Walking through a minibinder for an eL8/eL30/eS12/Gadd45-domain protein, one mutant at a time

The surface that this binder covered had two characters. One part was a greasy patch on the target's helices, built from phenylalanine, methionine and leucine, with a lysine among them. The other was more mixed: a tyrosine, small and branched side chains, and stretches of backbone open to hydrogen bonding. The target was a ribosomal protein eL8/eL30/eS12/Gadd45 domain-containing protein from Latilactobacillus, and the binder was a 75-residue helical minibinder. Nothing was measured in a laboratory: the structures were predicted, and each effect was called from a structure prediction model's score for the interface.

Target sequence: MLKAIQQSKAKLVFIGSDISPLTKKKLTDKGLFYEIPTTEAYTAAQLTQAIGLHRATIAVMDAGFAKKMITLLG
Starting binder sequence: NEKARLINRLISAVRQIESATSSPRSRRRLRRLIDSLLDLAATTSDREIRREALLTAIRALVKLQELEEEEEEEQ

Here is the predicted structure of the unmutated complex.
Amino acid sequence: MLKAIQQSKAKLVFIGSDISPLTKKKLTDKGLFYEIPTTEAYTAAQLTQAIGLHRATIAVMDAGFAKKMITLLG
Amino acid sequence: NEKARLINRLISAVRQIESATSSPRSRRRLRRLIDSLLDLAATTSDREIRREALLTAIRALVKLQELEEEEEEEQ
């Protein structure tokens, strides 16, 4: 996750709203520094249940989908 | 209603394509499904349908990104 933000490959990052505050701060700080939007719209449990895999964070690599999702979450 | 039937069809379509082999056609179909799910989320007034459409779009996007990563590794 941190690599994808640092390289600007991630266009939007979903951060599980219930993950540790330390990890959340690290990711949001990196997002601010590299100008990558982050969102806490869903818990890690919701992301895991939807994906079928344990996922506390998800990176959107497609700029078009990221823009649409940001607008919907806004 | 129509929106509920649409979300169920889109969910079923995503589940079917998740078992498909990576190909330009299957990736294009998956992108179209993501677009349809996001359009549904944008046009519905039902909060549960919007939530399910967005989470299903995220599921499909994760699969699309896995398939695209596999193609990059083969090059």

In the starting model, binder helix 2 lay along the greasy patch, with Ile34 and Leu38 near target Phe65, Lys68, Met69 and Leu72. Binder helix 3 crossed the mixed region, where Leu55 met target Tyr42 and Ala50, and Arg59 and Gln65 hydrogen-bonded to target backbone. Each mutant below was built on the current lead, which at first was this starting design.

The first mutant combined S26T, T43A and L61I, and it was more likely to bind, by the model, so it became the current lead. Binder residues 26 and 43, both in helix 2, touched no target residue before or after. In helix 3, Leu61 had packed against target Val60, Phe65 and Met69; Ile61 kept the first two. Nearby, binder Leu38 gained Phe65 and binder Ile58 gained Met69. Isoleucine is as greasy as leucine but shaped differently, so it may have let its neighbours share the patch better, though the three substitutions were not separated.

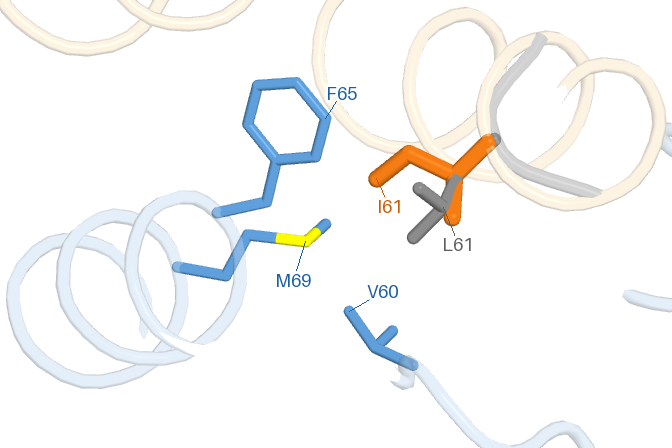
Close-up of L61I beside target residues Val60, Phe65 and Met69, with the old side chain in gray, the new one in orange and the target in blue. These views use one predicted model apiece and draw its polar contacts as dashes; only those that persist from model to model count as bonds in the text.

The next mutant carried D35Q, Q65M and E66V. Its predicted affinity fell, and the lead stayed as it was. Asp35 in helix 2 had formed a salt bridge with target Lys68, which Gln35 only grazed. Met65 still packed on target Met61 but lost Gln65's hydrogen bonds to the backbone of Ala59 and Met61. Val66 gave up Glu66's salt bridge with target Arg55. Binder Asp39 picked up Lys68, a partial substitute. The likely problem was that polar partners on the target were left with less polar company.

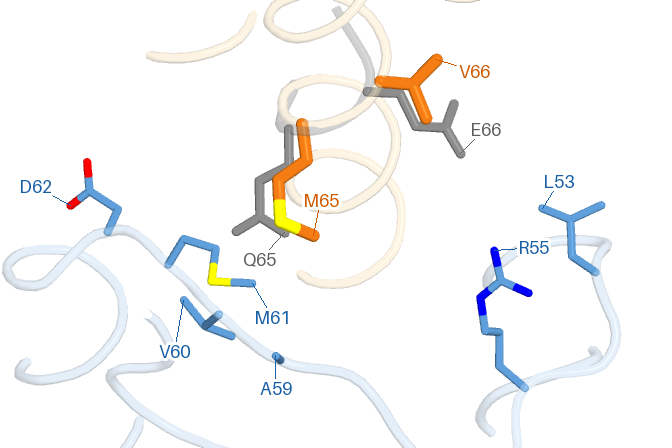
Close-up of Q65M and E66V with target residues Leu53, Arg55, Ala59, Val60, Met61 and Asp62.

A41I and L55Y were then tried together, and the result was far inferior by the score; neither was kept. Ile41 still packed on target Leu72. Tyr55, in helix 3, actually gained contacts: it held Tyr42 and Ala50 and added packing and a hydrogen bond to Gln46. Elsewhere, however, binder Arg59 lost its hydrogen bond to the backbone of Ala50, and binder Val62 came away from target Ile58. Both new side chains are larger than the old ones, so the added bulk may have disturbed the fit around them.

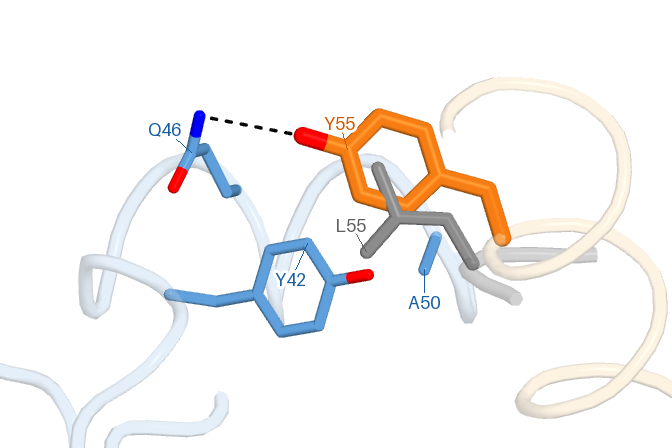
Close-up of L55Y with target residues Tyr42, Gln46 and Ala50.

The mutant with A42E, R51Q and E66L scored about level with the current lead and was not carried forward. Glu42, in helix 2, formed a new salt bridge with target Lys68 and packed on Leu72, where Ala42 had made only slight contact. Gln51 settled against target Tyr42. On the other side of the ledger, Leu66 lost the salt bridge with Arg55, and binder Asp35 lost its own with Lys68 while Asp39 gained one. Charge pairing seems to have been traded around rather than increased.

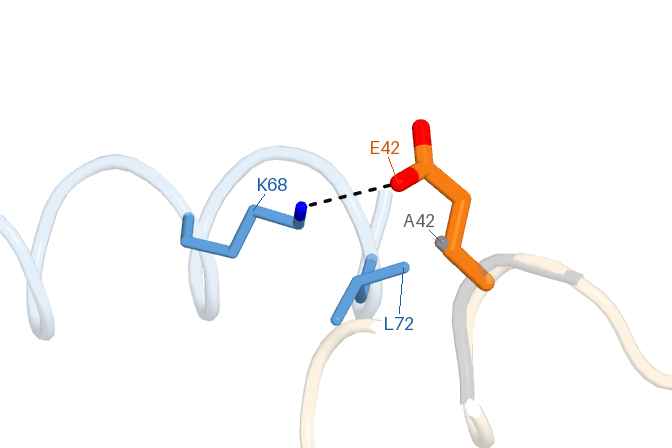
Close-up of A42E with target residues Lys68 and Leu72.

With L55F and L64M, the mutant was much less likely to bind, by the model, and the lead was unchanged. Phe55 packed on target Tyr42 and Gln46 but no longer on Ala50. Met64 gained firmer contact with target Phe65. Binder Arg59, one helical turn along from residue 55, lost its hydrogen bond to the backbone of Ala50 and its packing on Ile51. A phenylalanine ring is bulkier than leucine's side chain, which may be why the contacts around Ala50 suffered.

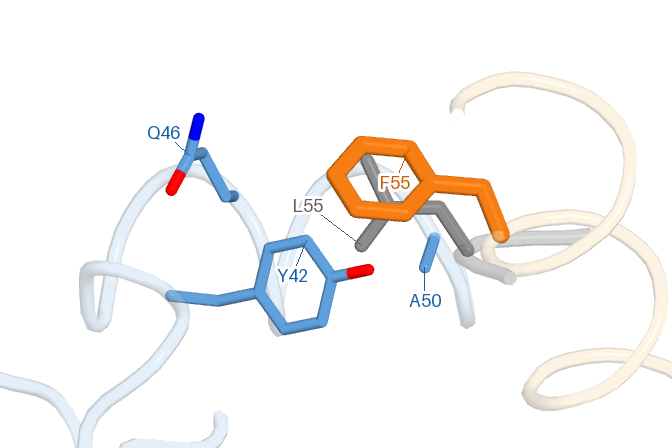
Close-up of L55F with target residues Tyr42, Gln46 and Ala50.

S12N, S45G and I61A came next, and predicted affinity dropped, so the lead stood. Residues 12 and 45, in helix 1 and a loop, were clear of the target throughout. Ile61 had packed on target Val60 and Phe65; Ala61 made only marginal contact with Phe65 and Met69. Binder Leu54 shifted from Leu72 towards Tyr42 and Met69, and binder Val62 lost target Ile58. Alanine is probably too small to fill the space, although the loop substitution could also have played a part.

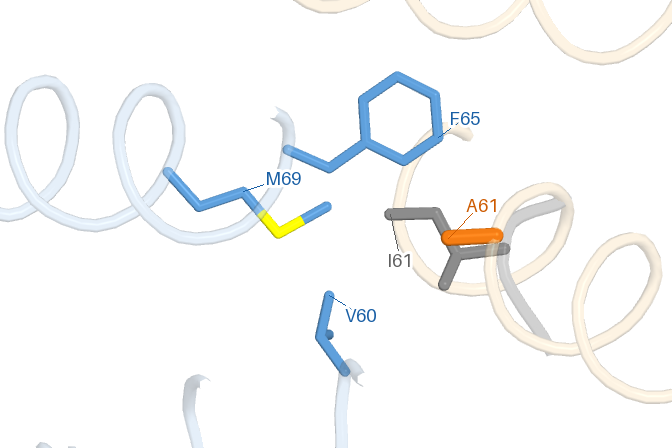
Close-up of I61A with target residues Val60, Phe65 and Met69.

The pairing of L55Q with Q65L proved far inferior by the score and was dropped. Gln55 stayed on target Ala50 but lost Tyr42. Leu65 still packed on Met61, without the hydrogen bonds to the backbone of Ala59 and Met61 that Gln65 had made. Binder Asp39 gained a salt bridge with Lys68, which evidently did not compensate. The pair put a polar side chain where a greasy one had packed and a greasy one where a polar one had bonded, a plausible reason for the fall.

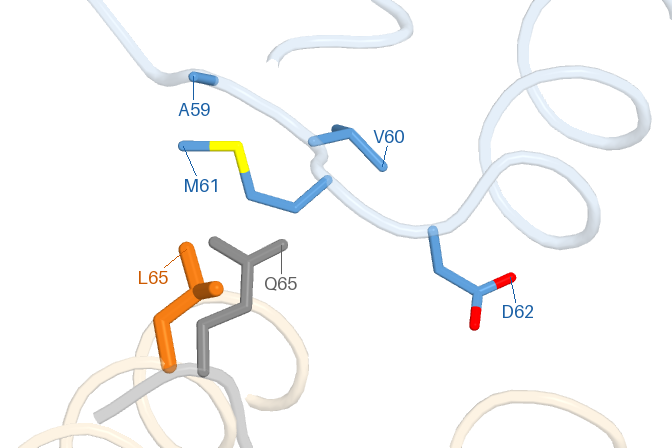
Close-up of Q65L with target residues Ala59, Val60, Met61 and Asp62.

In another mutant, L38E, L54Y and Q65I were introduced at once. It was far less likely to bind, by the model, which could not place the binder reliably on the target; the lead did not change. There were therefore no new contacts worth reading. What was at stake is clear from the lead: Leu38 packed on target Phe65, Lys68 and Met69, Leu54 on Leu72, and Gln65 bonded to backbone. A negative charge at 38, amid greasy side chains, is one likely culprit, but the three were never separated.

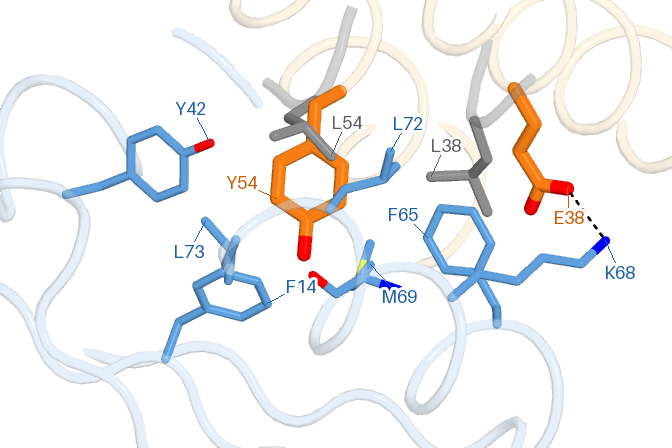
Close-up of L54Y and L38E with target residues Phe14, Tyr42, Phe65, Lys68, Met69, Leu72 and Leu73.

L38A, L55K and Q65E formed the following mutant, and it was inferior by the score, leaving the lead in place. Ala38 made only weak contact with target Lys68 and Leu72. Lys55 held Ala50 but not Tyr42. Glu65 kept the hydrogen bond to the backbone of Met61 and lost the one to Ala59. Binder Arg50 gained a hydrogen bond to the backbone of Leu72, and binder Ile61 regained Met69. The loss of greasy surface at 38 and 55 probably outweighed these gains.

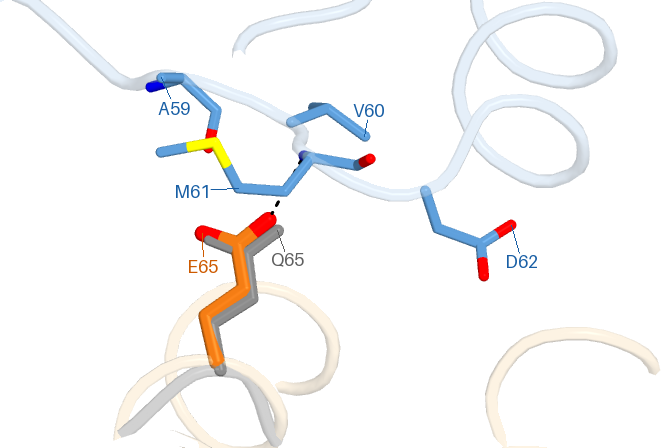
Close-up of Q65E with target residues Ala59, Val60, Met61 and Asp62.

R31Y and E66F together left the prediction essentially unchanged, and the lead was retained. In the lead, Arg31 of helix 2 lay against target Phe65, and Tyr31 did the same; an aromatic ring is a natural neighbour for phenylalanine, which may explain why the swap was tolerated. Phe66 lost Glu66's salt bridge with target Arg55 and made no lasting contact of its own, with no visible penalty for the mutant as a whole.

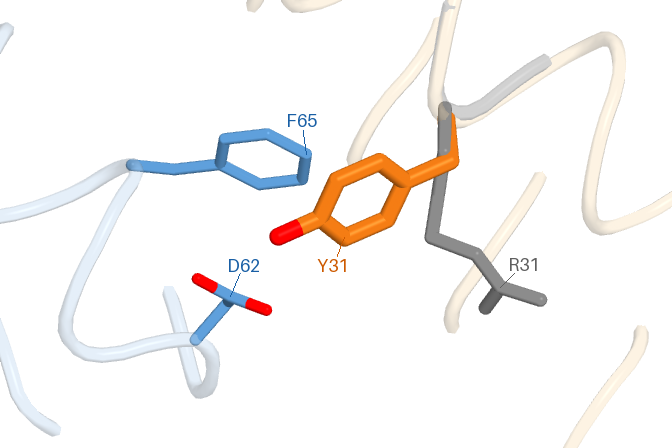
Close-up of R31Y with target residues Asp62 and Phe65.

I34Q, L38A and I58F were combined next. Predicted affinity fell sharply, the binder again had no dependable placement, and the lead was kept. In that lead, Ile34 packed on target Phe65, Leu38 on Phe65, Lys68 and Met69, and Ile58 on Phe14, Tyr42, Ile58 and Met69. The mutant thus altered three greasy contact points together. Lost hydrophobic packing is the simplest guess, but the model cannot say which substitution mattered most.

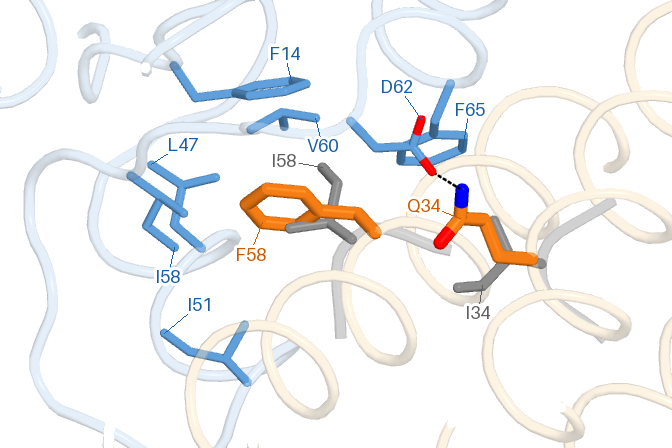
Close-up of I58F and I34Q with target residues Phe14, Leu47, Ile51, Ile58, Val60, Asp62 and Phe65.

The mutant with L54M and E71A was superior by the score and became the current lead. Leu54, in helix 3, had packed on target Leu72 alone; Met54 reached Met69, Leu72 and Leu73. Binder Ile61 also picked up Met69. Residue 71 was away from the target before and after. Methionine's unbranched, flexible side chain may suit this patch, though E71A could have contributed.

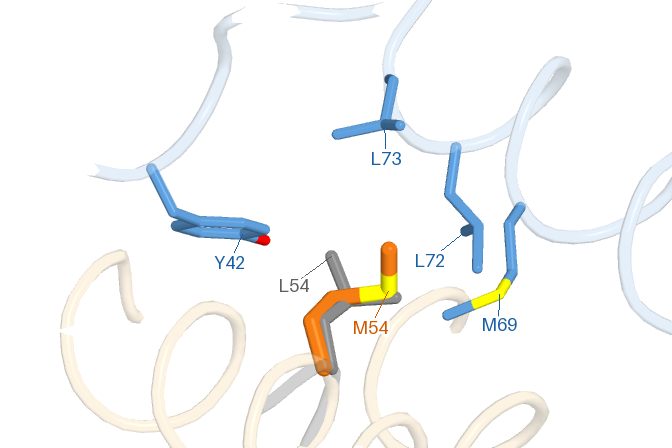
Close-up of L54M with target residues Tyr42, Met69, Leu72 and Leu73.

N1S, K3H and E74A were all placed near the ends of the binder chain. This mutant was more likely to bind, by the model, and replaced the lead. None of the three residues touched the target in either version, and no other contact changed, so the interface offers no explanation for the gain.

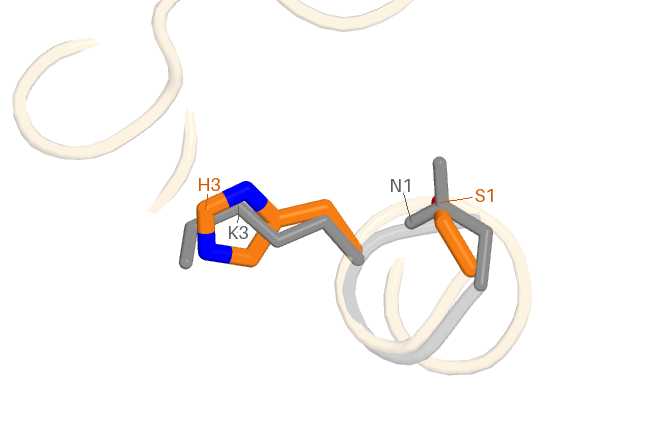
Close-up of N1S and K3H, with no target residue close enough to be drawn.

I34W, D35G and R59Y were then put into one mutant, which was far inferior by the score and was set aside. Trp34 packed on target Phe65 and added Lys68, but Gly35 lost the salt bridge with that lysine. Tyr59 still packed on Ala50 and Ile51, without Arg59's hydrogen bond to the backbone of Ala50. Binder Leu38 lost Phe65, and binder Ala41 lost Leu72. The missing polar links probably hurt, but their share cannot be separated from that of the bulky tryptophan.

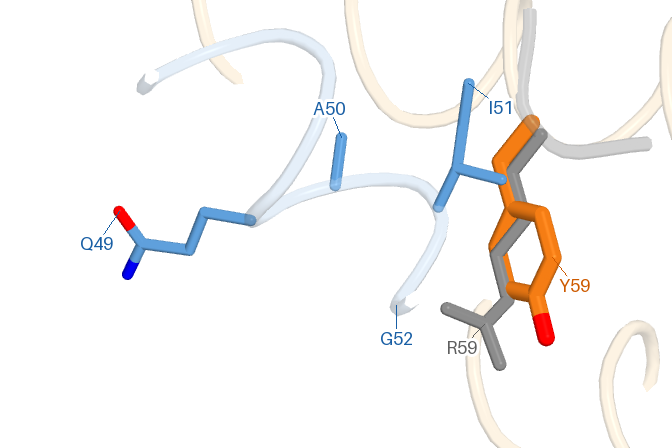
Close-up of R59Y with target residues Gln49, Ala50, Ile51 and Gly52.

With R31T, L38Q and I61F, predicted affinity again fell a long way, and the lead was unaltered. Thr31 no longer reached target Phe65. Phe61 kept Val60 and Phe65 and gained Asp62, but lost Met69. Gln38 touched the same four residues as Leu38: Phe65, Lys68, Met69 and Leu72. Contact alone was evidently not enough, perhaps because glutamine's polar end is a poor match for a mostly greasy patch.

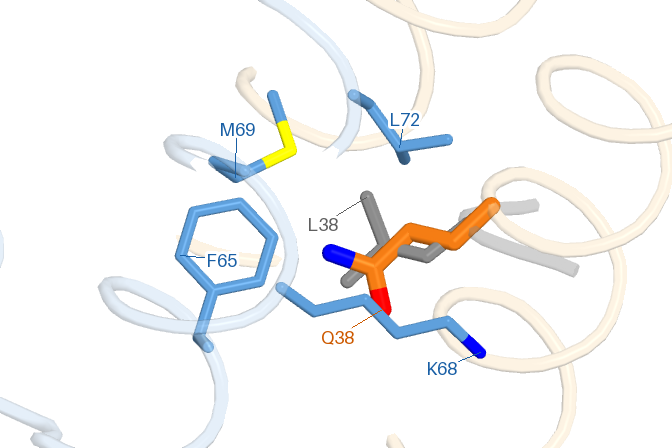
Close-up of L38Q with target residues Phe65, Lys68, Met69 and Leu72.

I34F, R51L and R59I made up another mutant, much less likely to bind, by the model, and not adopted. Phe34 packed on target Phe65 and Met69, while binder Leu38 lost both of those residues and binder Ala41 lost Leu72. Leu51 gained Tyr42. Ile59 kept Ala50 but lost Ile51 and the hydrogen bond to backbone. The larger ring at 34 may have displaced its neighbours from the patch.

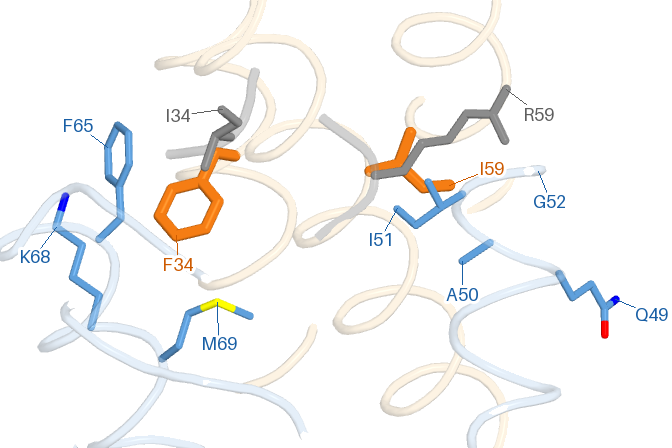
Close-up of R59I and I34F with target residues Gln49, Ala50, Ile51, Gly52, Phe65, Lys68 and Met69.

That was the last mutant, so the overall best was the lead carrying S26T, T43A, L61I, L54M, E71A, N1S, K3H and E74A. By the model it was far more likely to bind than the starting design.

Final binder sequence: SEHARLINRLISAVRQIESATSSPRTRRRLRRLIDSLLDLAAATSDREIRREAMLTAIRAIVKLQELEEEAEEAQ

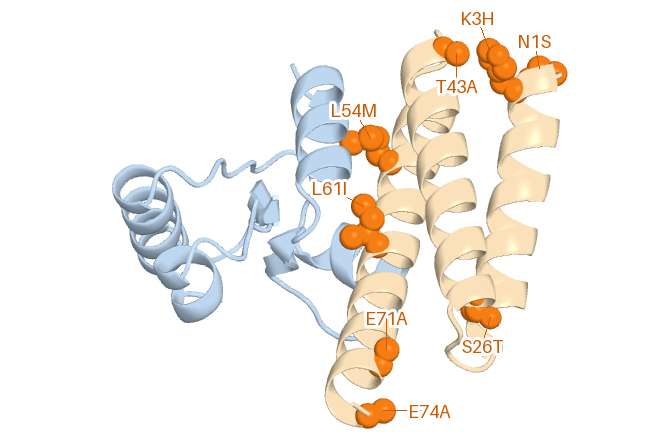
The whole final complex, with the target in pale blue, the binder in pale orange, and the side chains that differ from the start shown as orange spheres.

Every mutant changed at least two residues, so these lessons are what the predictions favor, not proven rules. For the patch of Phe65, Met69 and Leu72, they favor greasy side chains of moderate size: leucine at binder position 38, isoleucine at 34 and 61, and methionine at 54. Every mutant with alanine, glutamine or glutamate at 38 lost ground, as did those with glutamine, phenylalanine or tryptophan at 34, and alanine or phenylalanine at 61.

Near target Tyr42 and Ala50, leucine at 55 is favored; mutants with aromatic, amide or lysine replacements there all fell. Isoleucine at 58 looks worth keeping, on the evidence of one mutant. The target's open backbone appears to want arginine at 59, facing Ala50, and glutamine at 65, facing Ala59 and Met61. Target Lys68 seems to welcome a negative charge, supplied by Asp35 in the final design. Positions 31 and 66 look more forgiving: tyrosine at 31, and leucine or phenylalanine at 66, appeared in mutants that held level. Above all, avoid bulk or misplaced polarity in the greasy patch, and greasy replacements where a side chain bonds to backbone.